Biochemist: The target is a DUF2188 domain-containing protein from Micrococcales: MSSPRRTTPAHIRFEAHDADWMIATIDDVRIVAAPVPTEQVDAAIGEIVSQLGVRAHIEIHHVDGTIDRRVAHPRQDAEPEEPRT

The starting nanobody, numbered sequentially, is: QVQLVETGGGLVQTGGSLRLSCKASGRNFFLYAMGWFRQAPGKERDFVAKITGVLGDKTYADSVKGRFTISRDNASNMVYLLMNNLKPEDTAVYYCAARRGSYTDYVSPEDFDYWGQGTQVTVSS

A model of the two together, with the target as the first chain:
């Protein structure tokens, strides 16, 4: 039995644990179980958004104190590439 | 390419506990979905548990819910299966498995690309 798919946009915060690892939190309450390698944050964003199926507002808090913000979208479900007129 | 090695199997009494370990080699382990399957004599390889890449969402076969716990440690490239309250029907060869990619409903052996050699778990009455 699979869980119902979420429909509301996500908020995902990555916070540096150290120079090598970040901790991701979804919606300020769900801590992602495994730390994310810092150099793989972009791949992790893609995988998280794909699994959640909704767009996400991303905050990345680096060890040097800088904060990057962006929006990530899930990949579109398979649709024909040939649009109908 | 991912290589997987299971350890931690053995003989245990009914009601006992074991923790299986799976060491994964290869790049980008944290992106892989990981699973445990088991095969009893004369039976097909059955799903036990899986944990998604990154998010770490866990899914269990009904027969092990509440007794087994899957977990992963990306820093050491390890996947674990903690088995509590073991029963004779849990006797099987346990296999670690891995797949790369986006979320799907993957509980069949055909959905996993890489496999370990297995570790025997025997639960005596």
């Amino acid at each position: 039995m699979s869980s119902p798919r979420r429909t509301t946009p996500a908020h995902i915060r990555f916070e540096a644990h150290d120079a090598d690892w970040m901790i991701a939190t979804i919606d300020d309450v769900r801590i992602v179980a495994a730390p994310v390698p810092t150099e793989q944050v972009d791949a992790a964003i893609g995988e998280i958004v794909s699994q959640l199926g909704v767009r996400a507002h991303i905050e990345i808090h680096h060890v040097d104190g800088t904060i990057d913000r962006r929006v990530a979208h899930p990949r579109q479900d398979a649709e024909p590439e040939e649009p109908r007129t | 390419q991912v290589q997987l090695v299971e350890t931690g199997g053995g003989l245990v009494q009914t009601g006992g506990s074991l923790r299986l370990s799976c060491k994964a080699s290869g790049r980008n382990f944290f992106l892989y979905a990981m699973g445990w399957f088991r095969q009893a004599p004369g039976k097909e390889r059955d799903f036990v548990a899986k944990i998604t890449g990154v998010l770490g969402d866990k899914t269990y076969a009904d027969s092990v819910k509440g007794r087994f716990t899957i977990s992963r440690d990306n820093a050491s490239n390890m996947v674990y299966l903690l088995m509590n309250n073991l029963k004779p029907e849990d006797t099987a060869v346990y296999y670690c498995a891995a797949r790369r990619g986006s979320y799907t409903d993957y509980v069949s052996p055909e959905d996993f690309d890489y496999w370990g050699q297995g570790t025997q778990v025997t639960v005596s009455s």

Structural biologist: Every structure here is a model, and every statement about binding is a prediction computed from it, not a measurement.

Biochemist: The first mutant is Asp57Phe, in CDR2, where the aspartate forms a salt bridge with the target's Arg30.

Structural biologist: It is expected to reduce affinity. The binder shifts and the phenylalanine rests against the target's Gln51, which probably cannot make up for the lost charge pair. The starting design remains the template.

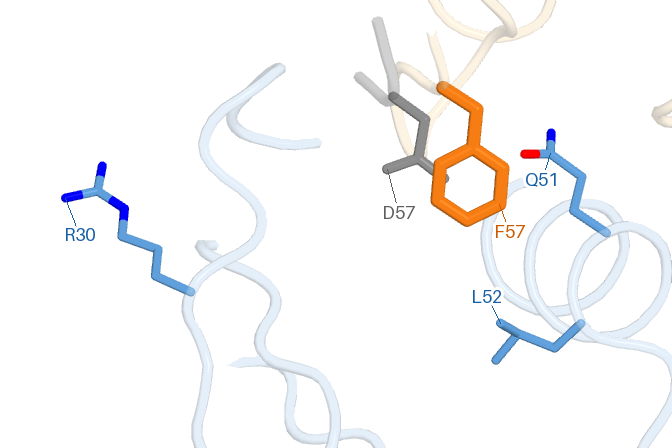
Asp57Phe near the target's Arg30, Gln51 and Leu52, with the old side chain gray, the new one orange and target residues blue. The close-ups each come from a single predicted structure, whose polar contacts are dashed; the text goes by what most predictions agree on, which may be fewer bonds.

Biochemist: What about Val54Lys? This CDR2 valine sits against Ala44, Glu47 and Ile48 on the target's helix.

Structural biologist: A large predicted loss, with no reliable binding arrangement. A long, charged side chain probably fits poorly on this largely nonpolar patch, even with a glutamate nearby.

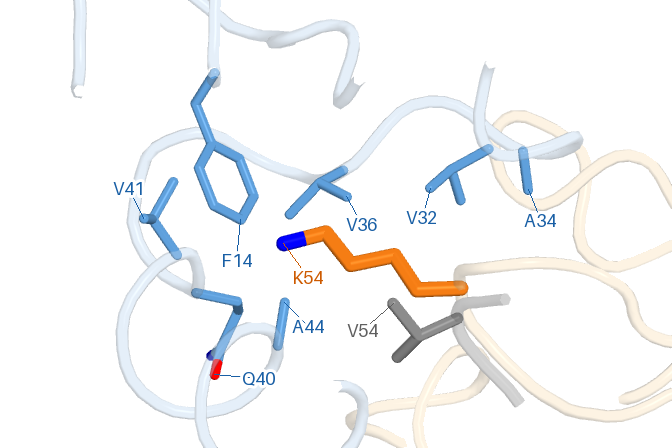
Val54Lys overlaid on the template's pose, near the target's Val32, Val36 and Ala44.

Biochemist: Next is Gly26Tyr + Gly101Thr + Asp113Arg. In CDR3, Gly101 grazes the target's Glu47; the other two make no steady contact.

Structural biologist: This is expected to enhance affinity and becomes the template. In a shifted pose, Thr101 hydrogen-bonds to the target's Glu47 and Arg75 and leans on Gln51. Arg113 reaches the target's Glu79, while Tyr26 stays out of contact. The binder's Leu31 and Leu55 gain packing, though its Phe30 and Gly53 each lose a contact. The new CDR3 bonds may help, but no single mutation can be credited.

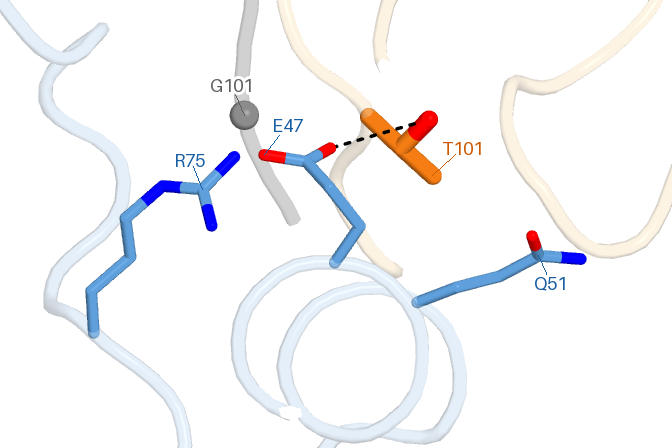
Gly101Thr beside the target's Glu47, Gln51 and Arg75, with the old binder overlaid on the new pose.

Biochemist: Then Leu55Arg + Tyr103Asn + Arg113Tyr. Leu55 covers the target's Ile26, Arg30, Val32, Ile48 and Gln51. Tyr103 touches its Arg5, Gln51 and Gly53 and bonds backbone to backbone with Ser50; Arg113 touches Glu79.

Structural biologist: The mutant is predicted to bind more weakly, and it docks differently. Arg55 leaves the hydrophobic patch and approaches the target's Arg5, a like charge. Asn103 only brushes the target's Asp77, and Tyr113 meets Glu82. Repulsion and lost packing could both contribute.

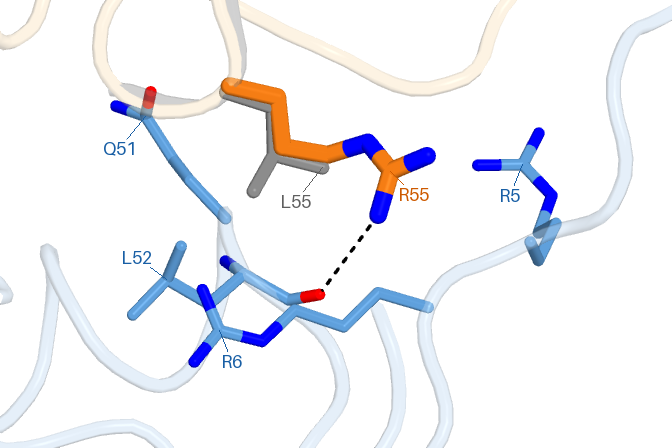
Leu55Arg near the target's Arg5, Gln51 and Leu52, with the old binder overlaid on the new pose.

Biochemist: And Leu31Tyr + Tyr103Asn + Tyr114Arg? Besides Tyr103's contacts, these involve CDR1's Leu31 on the target's Ala43 and Glu47, and Tyr114 skimming Glu79.

Structural biologist: That is predicted to destabilize the complex severely. Tyr31 adds the target's Gln40, Asn103 keeps the Ser50 bond but loses Arg5, and Arg114 grazes Glu82. The binder's Leu55 and Thr101 each lose a backbone hydrogen bond, so the fit may be disturbed beyond the mutated sites.

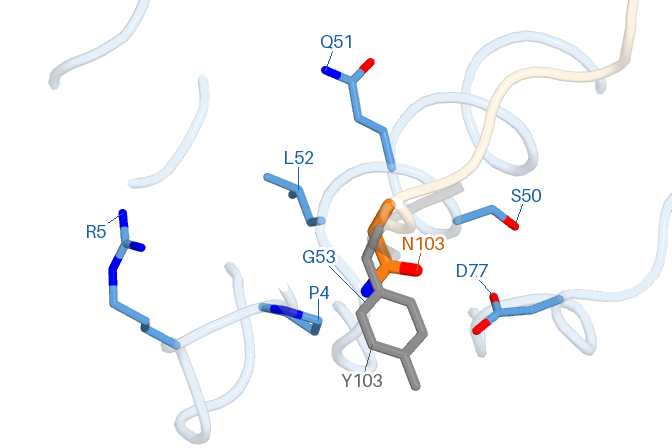
Tyr103Asn near the target's Arg5, Ser50, Gln51 and Gly53.

Biochemist: Thr52Ser removes a methyl group from a CDR2 residue that both hydrogen-bonds to and packs against the target's Gln51.

Structural biologist: A predicted loss. Serine keeps the bond but not the packing, and the binder's Tyr103 and Arg113 each lose a contact. The methyl seems to help seat the interface.

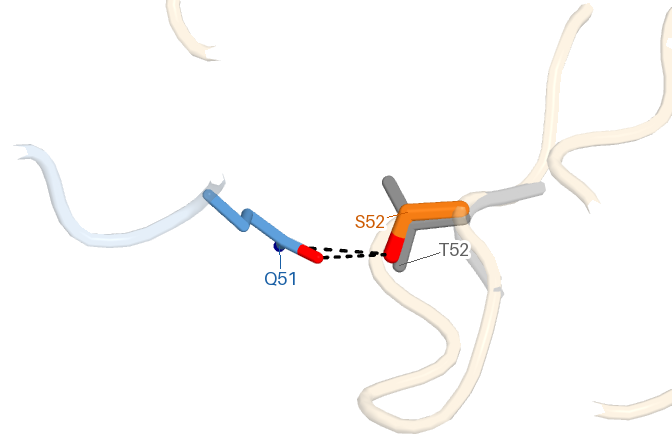
Thr52Ser beside the target's Gln51.

Biochemist: How does Arg100Tyr fare? This CDR3 arginine forms a salt bridge with the target's Glu47 and contacts Glu79 and Pro80, though it lies near the positive Arg75.

Structural biologist: It is expected to reduce affinity sharply. The pose shifts, and tyrosine lies along the target's Pro80 to Pro83. The binder's Arg99 gains a salt bridge to Glu79, but Leu31 and Leu55 lose packing. The bridge to Glu47 probably helps hold the binder on the helix.

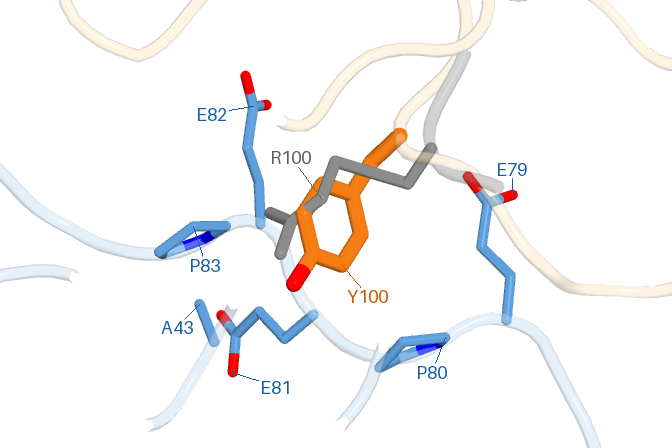
Arg100Tyr near the target's Glu79 to Pro83, with the old binder overlaid on the new pose.

Biochemist: Thr101Ser + Tyr103Asp + Arg113Gly changes three CDR3 residues, which between them contact the target's Glu47, Arg75, Ser50 and Glu79, among others.

Structural biologist: The combination is predicted to be damaging. The binder shifts, Ser101 hardly reaches the target's Glu47, and the other two make no steady contact. Loosening so much of CDR3 is the likely cause.

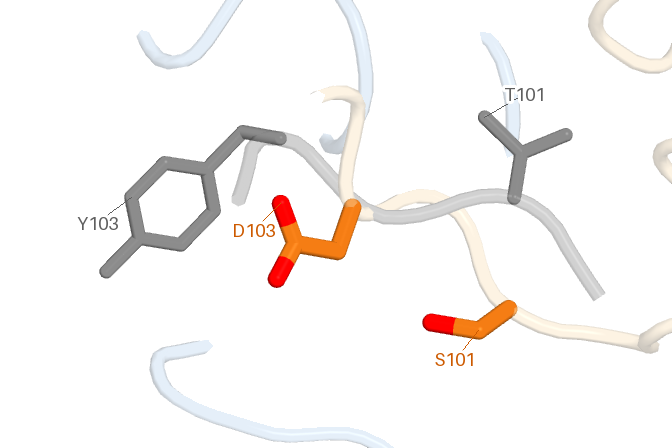
Tyr103Asp and Thr101Ser, with the old binder overlaid on the new pose and no target residue close enough to draw.

Biochemist: What of Leu55Ile, at the leucine spanning the target's Ile26, Arg30, Val32, Ile48 and Gln51?

Structural biologist: It is predicted to be tolerated, with essentially no change, so the template keeps leucine. Isoleucine loses Arg30 and Val32 but holds the other three, which apparently suffices.

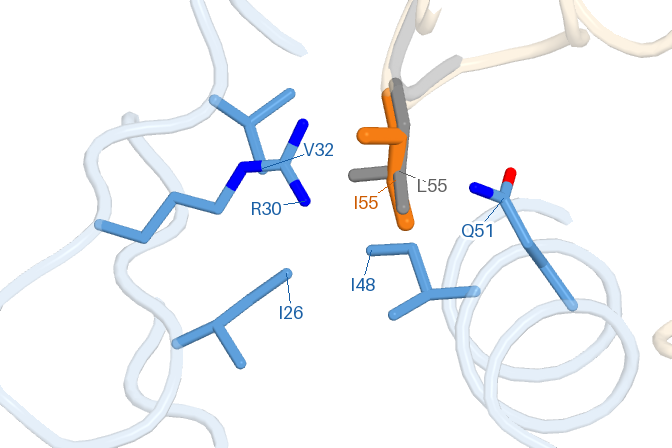
Leu55Ile among the target's Ile26, Arg30, Val32, Ile48 and Gln51.

Biochemist: Now Leu55Ile + Asp57Thr + Tyr103Arg. In this template Asp57 bonds to the target's Gln51 as well as Arg30, and Tyr103 still lies by Ser50.

Structural biologist: This is predicted to bind far more weakly. Ile55 stays packed, but Thr57 scarcely touches the target's Arg30, Arg103 has no steady partner, and the binder's Arg100 loses packing. Since Leu55Ile alone is neutral, suspicion falls on the other two.

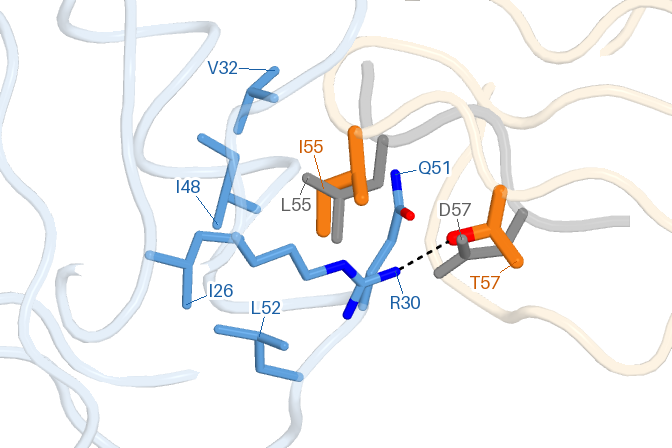
Leu55Ile and Asp57Thr near the target's Ile26, Arg30, Ile48 and Gln51.

Biochemist: Consider Phe30Asp + Thr52Arg + Ser102Ile. Phe30 rests on the target's Pro37 and Gln40, Thr52 holds Gln51, and Ser102 hydrogen-bonds to Asp77.

Structural biologist: A large predicted loss, with no trustworthy pose to inspect. Losing the ring, crowding the target's Gln51 or removing the serine hydroxyl could each be responsible.

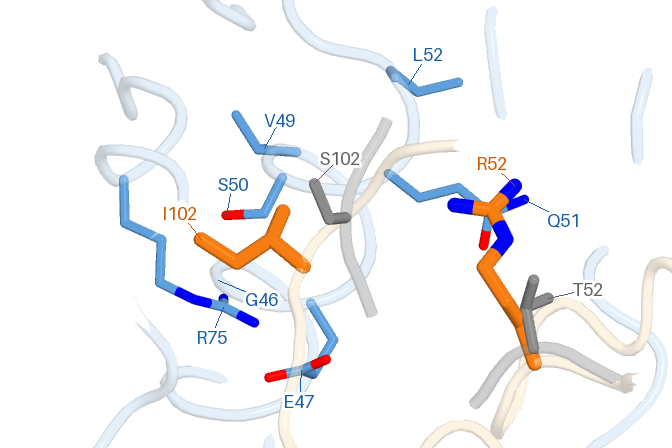
Ser102Ile and Thr52Arg overlaid on the template's pose, near the target's Glu47, Ser50, Gln51 and Arg75.

Biochemist: And Asp57Thr alone, at the partner of the target's Arg30 and Gln51?

Structural biologist: It is predicted to be highly damaging, and the complex has no dependable arrangement. Together with Asp57Phe, this suggests the negative charge matters and a hydroxyl cannot replace it.

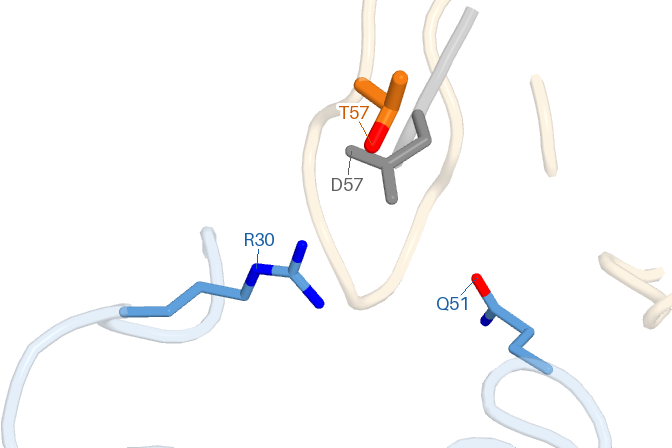
Asp57Thr near the target's Arg30 and Gln51.

Biochemist: Arg100His puts a shorter side chain where arginine pairs with the target's Glu47.

Structural biologist: That is expected to reduce affinity greatly. In a shifted pose, histidine contacts the target's Glu79, Pro80 and Glu82 but not Glu47. Like tyrosine, it probably lacks the reach and steady positive charge for that bridge.

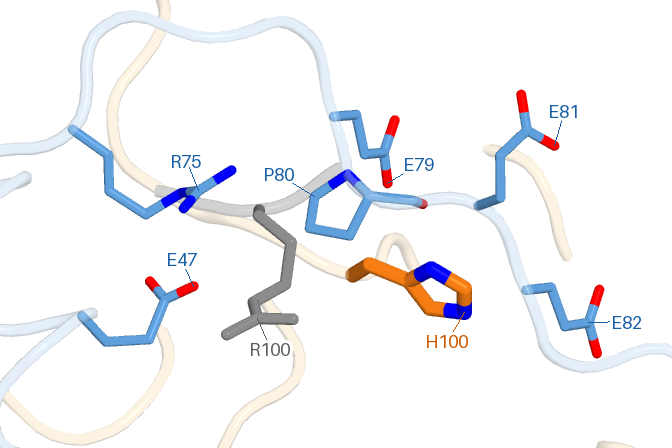
Arg100His near the target's Glu47, Arg75 and Glu79 to Glu82.

Biochemist: What about Arg27Leu, in CDR1? The arginine has no steady contact with the target.

Structural biologist: A large predicted gain, making this the template. Leucine only grazes the target's Glu82, while the binder's Phe30 trades Gln40 for Val36. CDR1 may settle differently, but the contacts do not explain so large an effect.

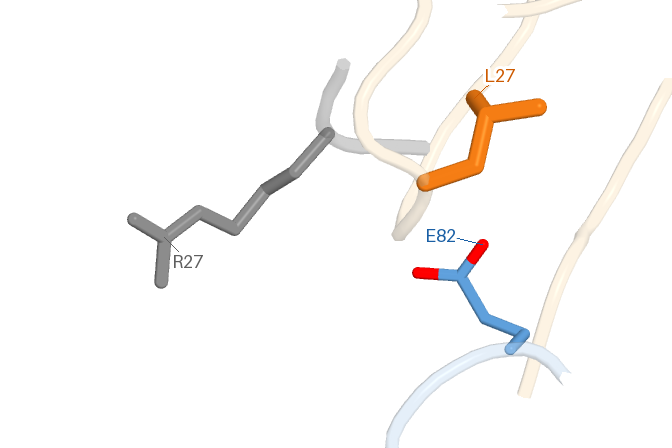
Arg27Leu near the target's Glu82.

Biochemist: Val54Arg returns to the valine on the target's Ala44, Glu47 and Ile48.

Structural biologist: It is predicted to destabilize the complex badly, leaving no credible pose. As with lysine, the site seems too tight and nonpolar for a long cation.

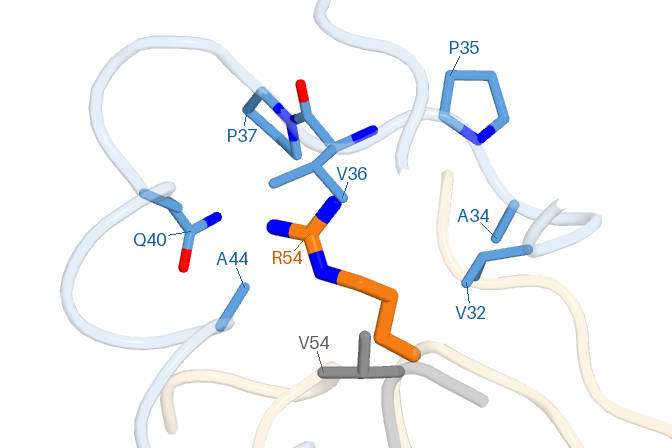
Val54Arg overlaid on the template's pose, near the target's Val32, Val36 and Ala44.

Biochemist: Next, Phe30Thr + Asp57Trp + Thr101Ser. Phe30 now touches the target's Val36 and Pro37, Asp57 holds Arg30 and Gln51, and Thr101 bonds to Glu47 and Arg75.

Structural biologist: This mutant is predicted to bind much more weakly, and its placement is uncertain. Losing Asp57's charge fits the earlier results, though all three mutations may contribute.

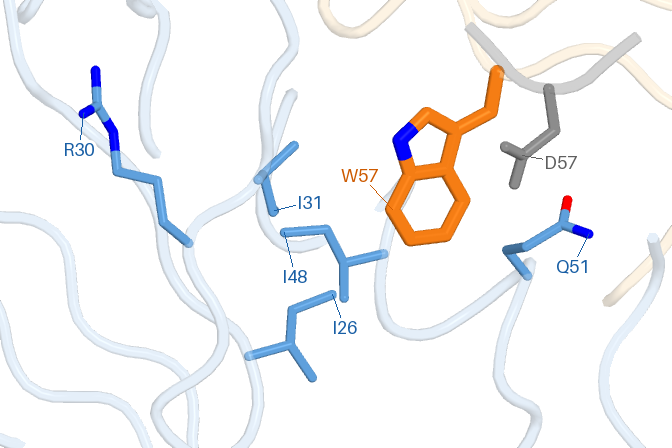
Asp57Trp near the target's Ile26, Arg30, Ile48 and Gln51.

Biochemist: Leu31Gln puts a polar group where leucine lies against the target's Ala43 and Glu47.

Structural biologist: A predicted loss. Glutamine touches the same residues, but the binder's Phe30 slides from Val36 and Pro37 toward the helix, and Arg100 loses packing on Glu47. Leucine may position its neighbors better.

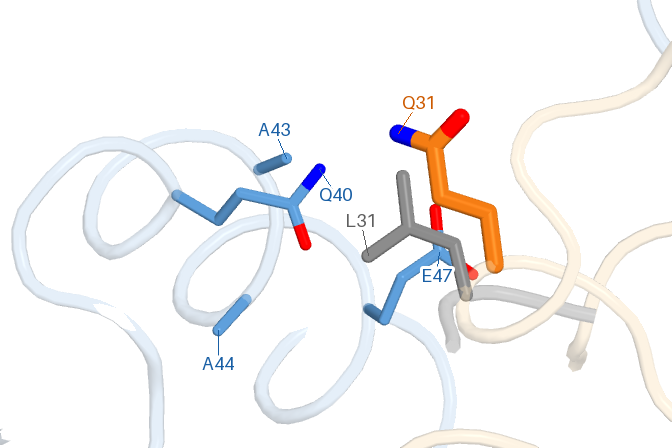
Leu31Gln near the target's Gln40, Ala43, Ala44 and Glu47.

Biochemist: And Thr101Asn? The threonine makes backbone hydrogen bonds to the target's Glu47 and Arg75 and touches Gln51.

Structural biologist: It is predicted to be advantageous and becomes the template. Asparagine keeps those contacts, packs against Glu47 and adds a hydrogen bond to that residue's backbone. Its amide probably reaches the helix better.

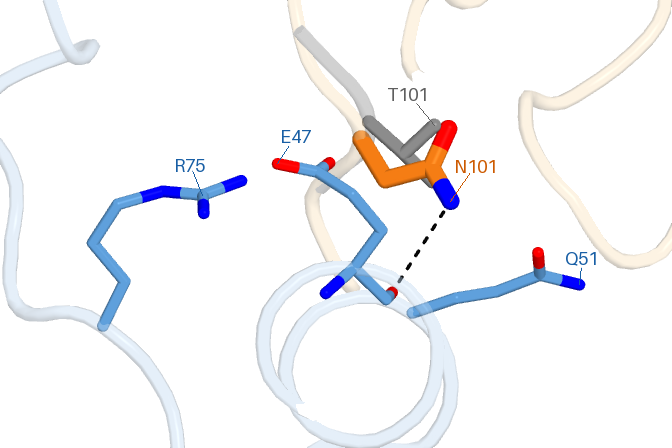
Thr101Asn beside the target's Glu47, Gln51 and Arg75.

Biochemist: Which design is best overall?

Structural biologist: The one carrying Gly26Tyr + Arg27Leu + Gly101Asn + Asp113Arg, predicted to bind far more tightly than the start, with a confidently modeled interface: QVQLVETGGGLVQTGGSLRLSCKASYLNFFLYAMGWFRQAPGKERDFVAKITGVLGDKTYADSVKGRFTISRDNASNMVYLLMNNLKPEDTAVYYCAARRNSYTDYVSPEDFRYWGQGTQVTVSS

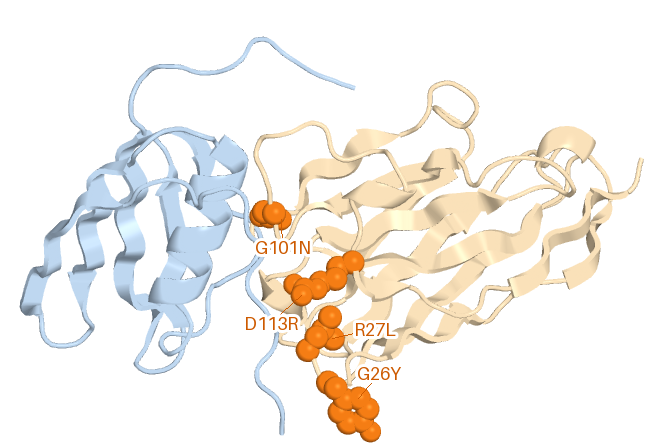
The whole final complex, with the target pale blue, the binder pale orange and side chains that differ from the start as orange spheres.

Biochemist: So what does this target want from a binder?

Structural biologist: The predictions favor a grip on its helix around Glu47 and Gln51. In CDR2, that means a compact nonpolar Val54, leucine or isoleucine at 55, Thr52 against the target's Gln51, and Asp57 paired with its Arg30. In CDR3, they favor Arg100 and Asn101 engaging the target's Glu47. Tyr103 and Arg113 also make contacts, though neither is changed alone. In CDR1, they favor leucine at 31 and, for unclear reasons, at 27, with Phe30 lying on the target's Val36 and Pro37.

They argue against long positive side chains at binder position 54 and probably 55, trimming Thr52, making Leu31 polar, and giving up either the Asp57 or the Arg100 salt bridge.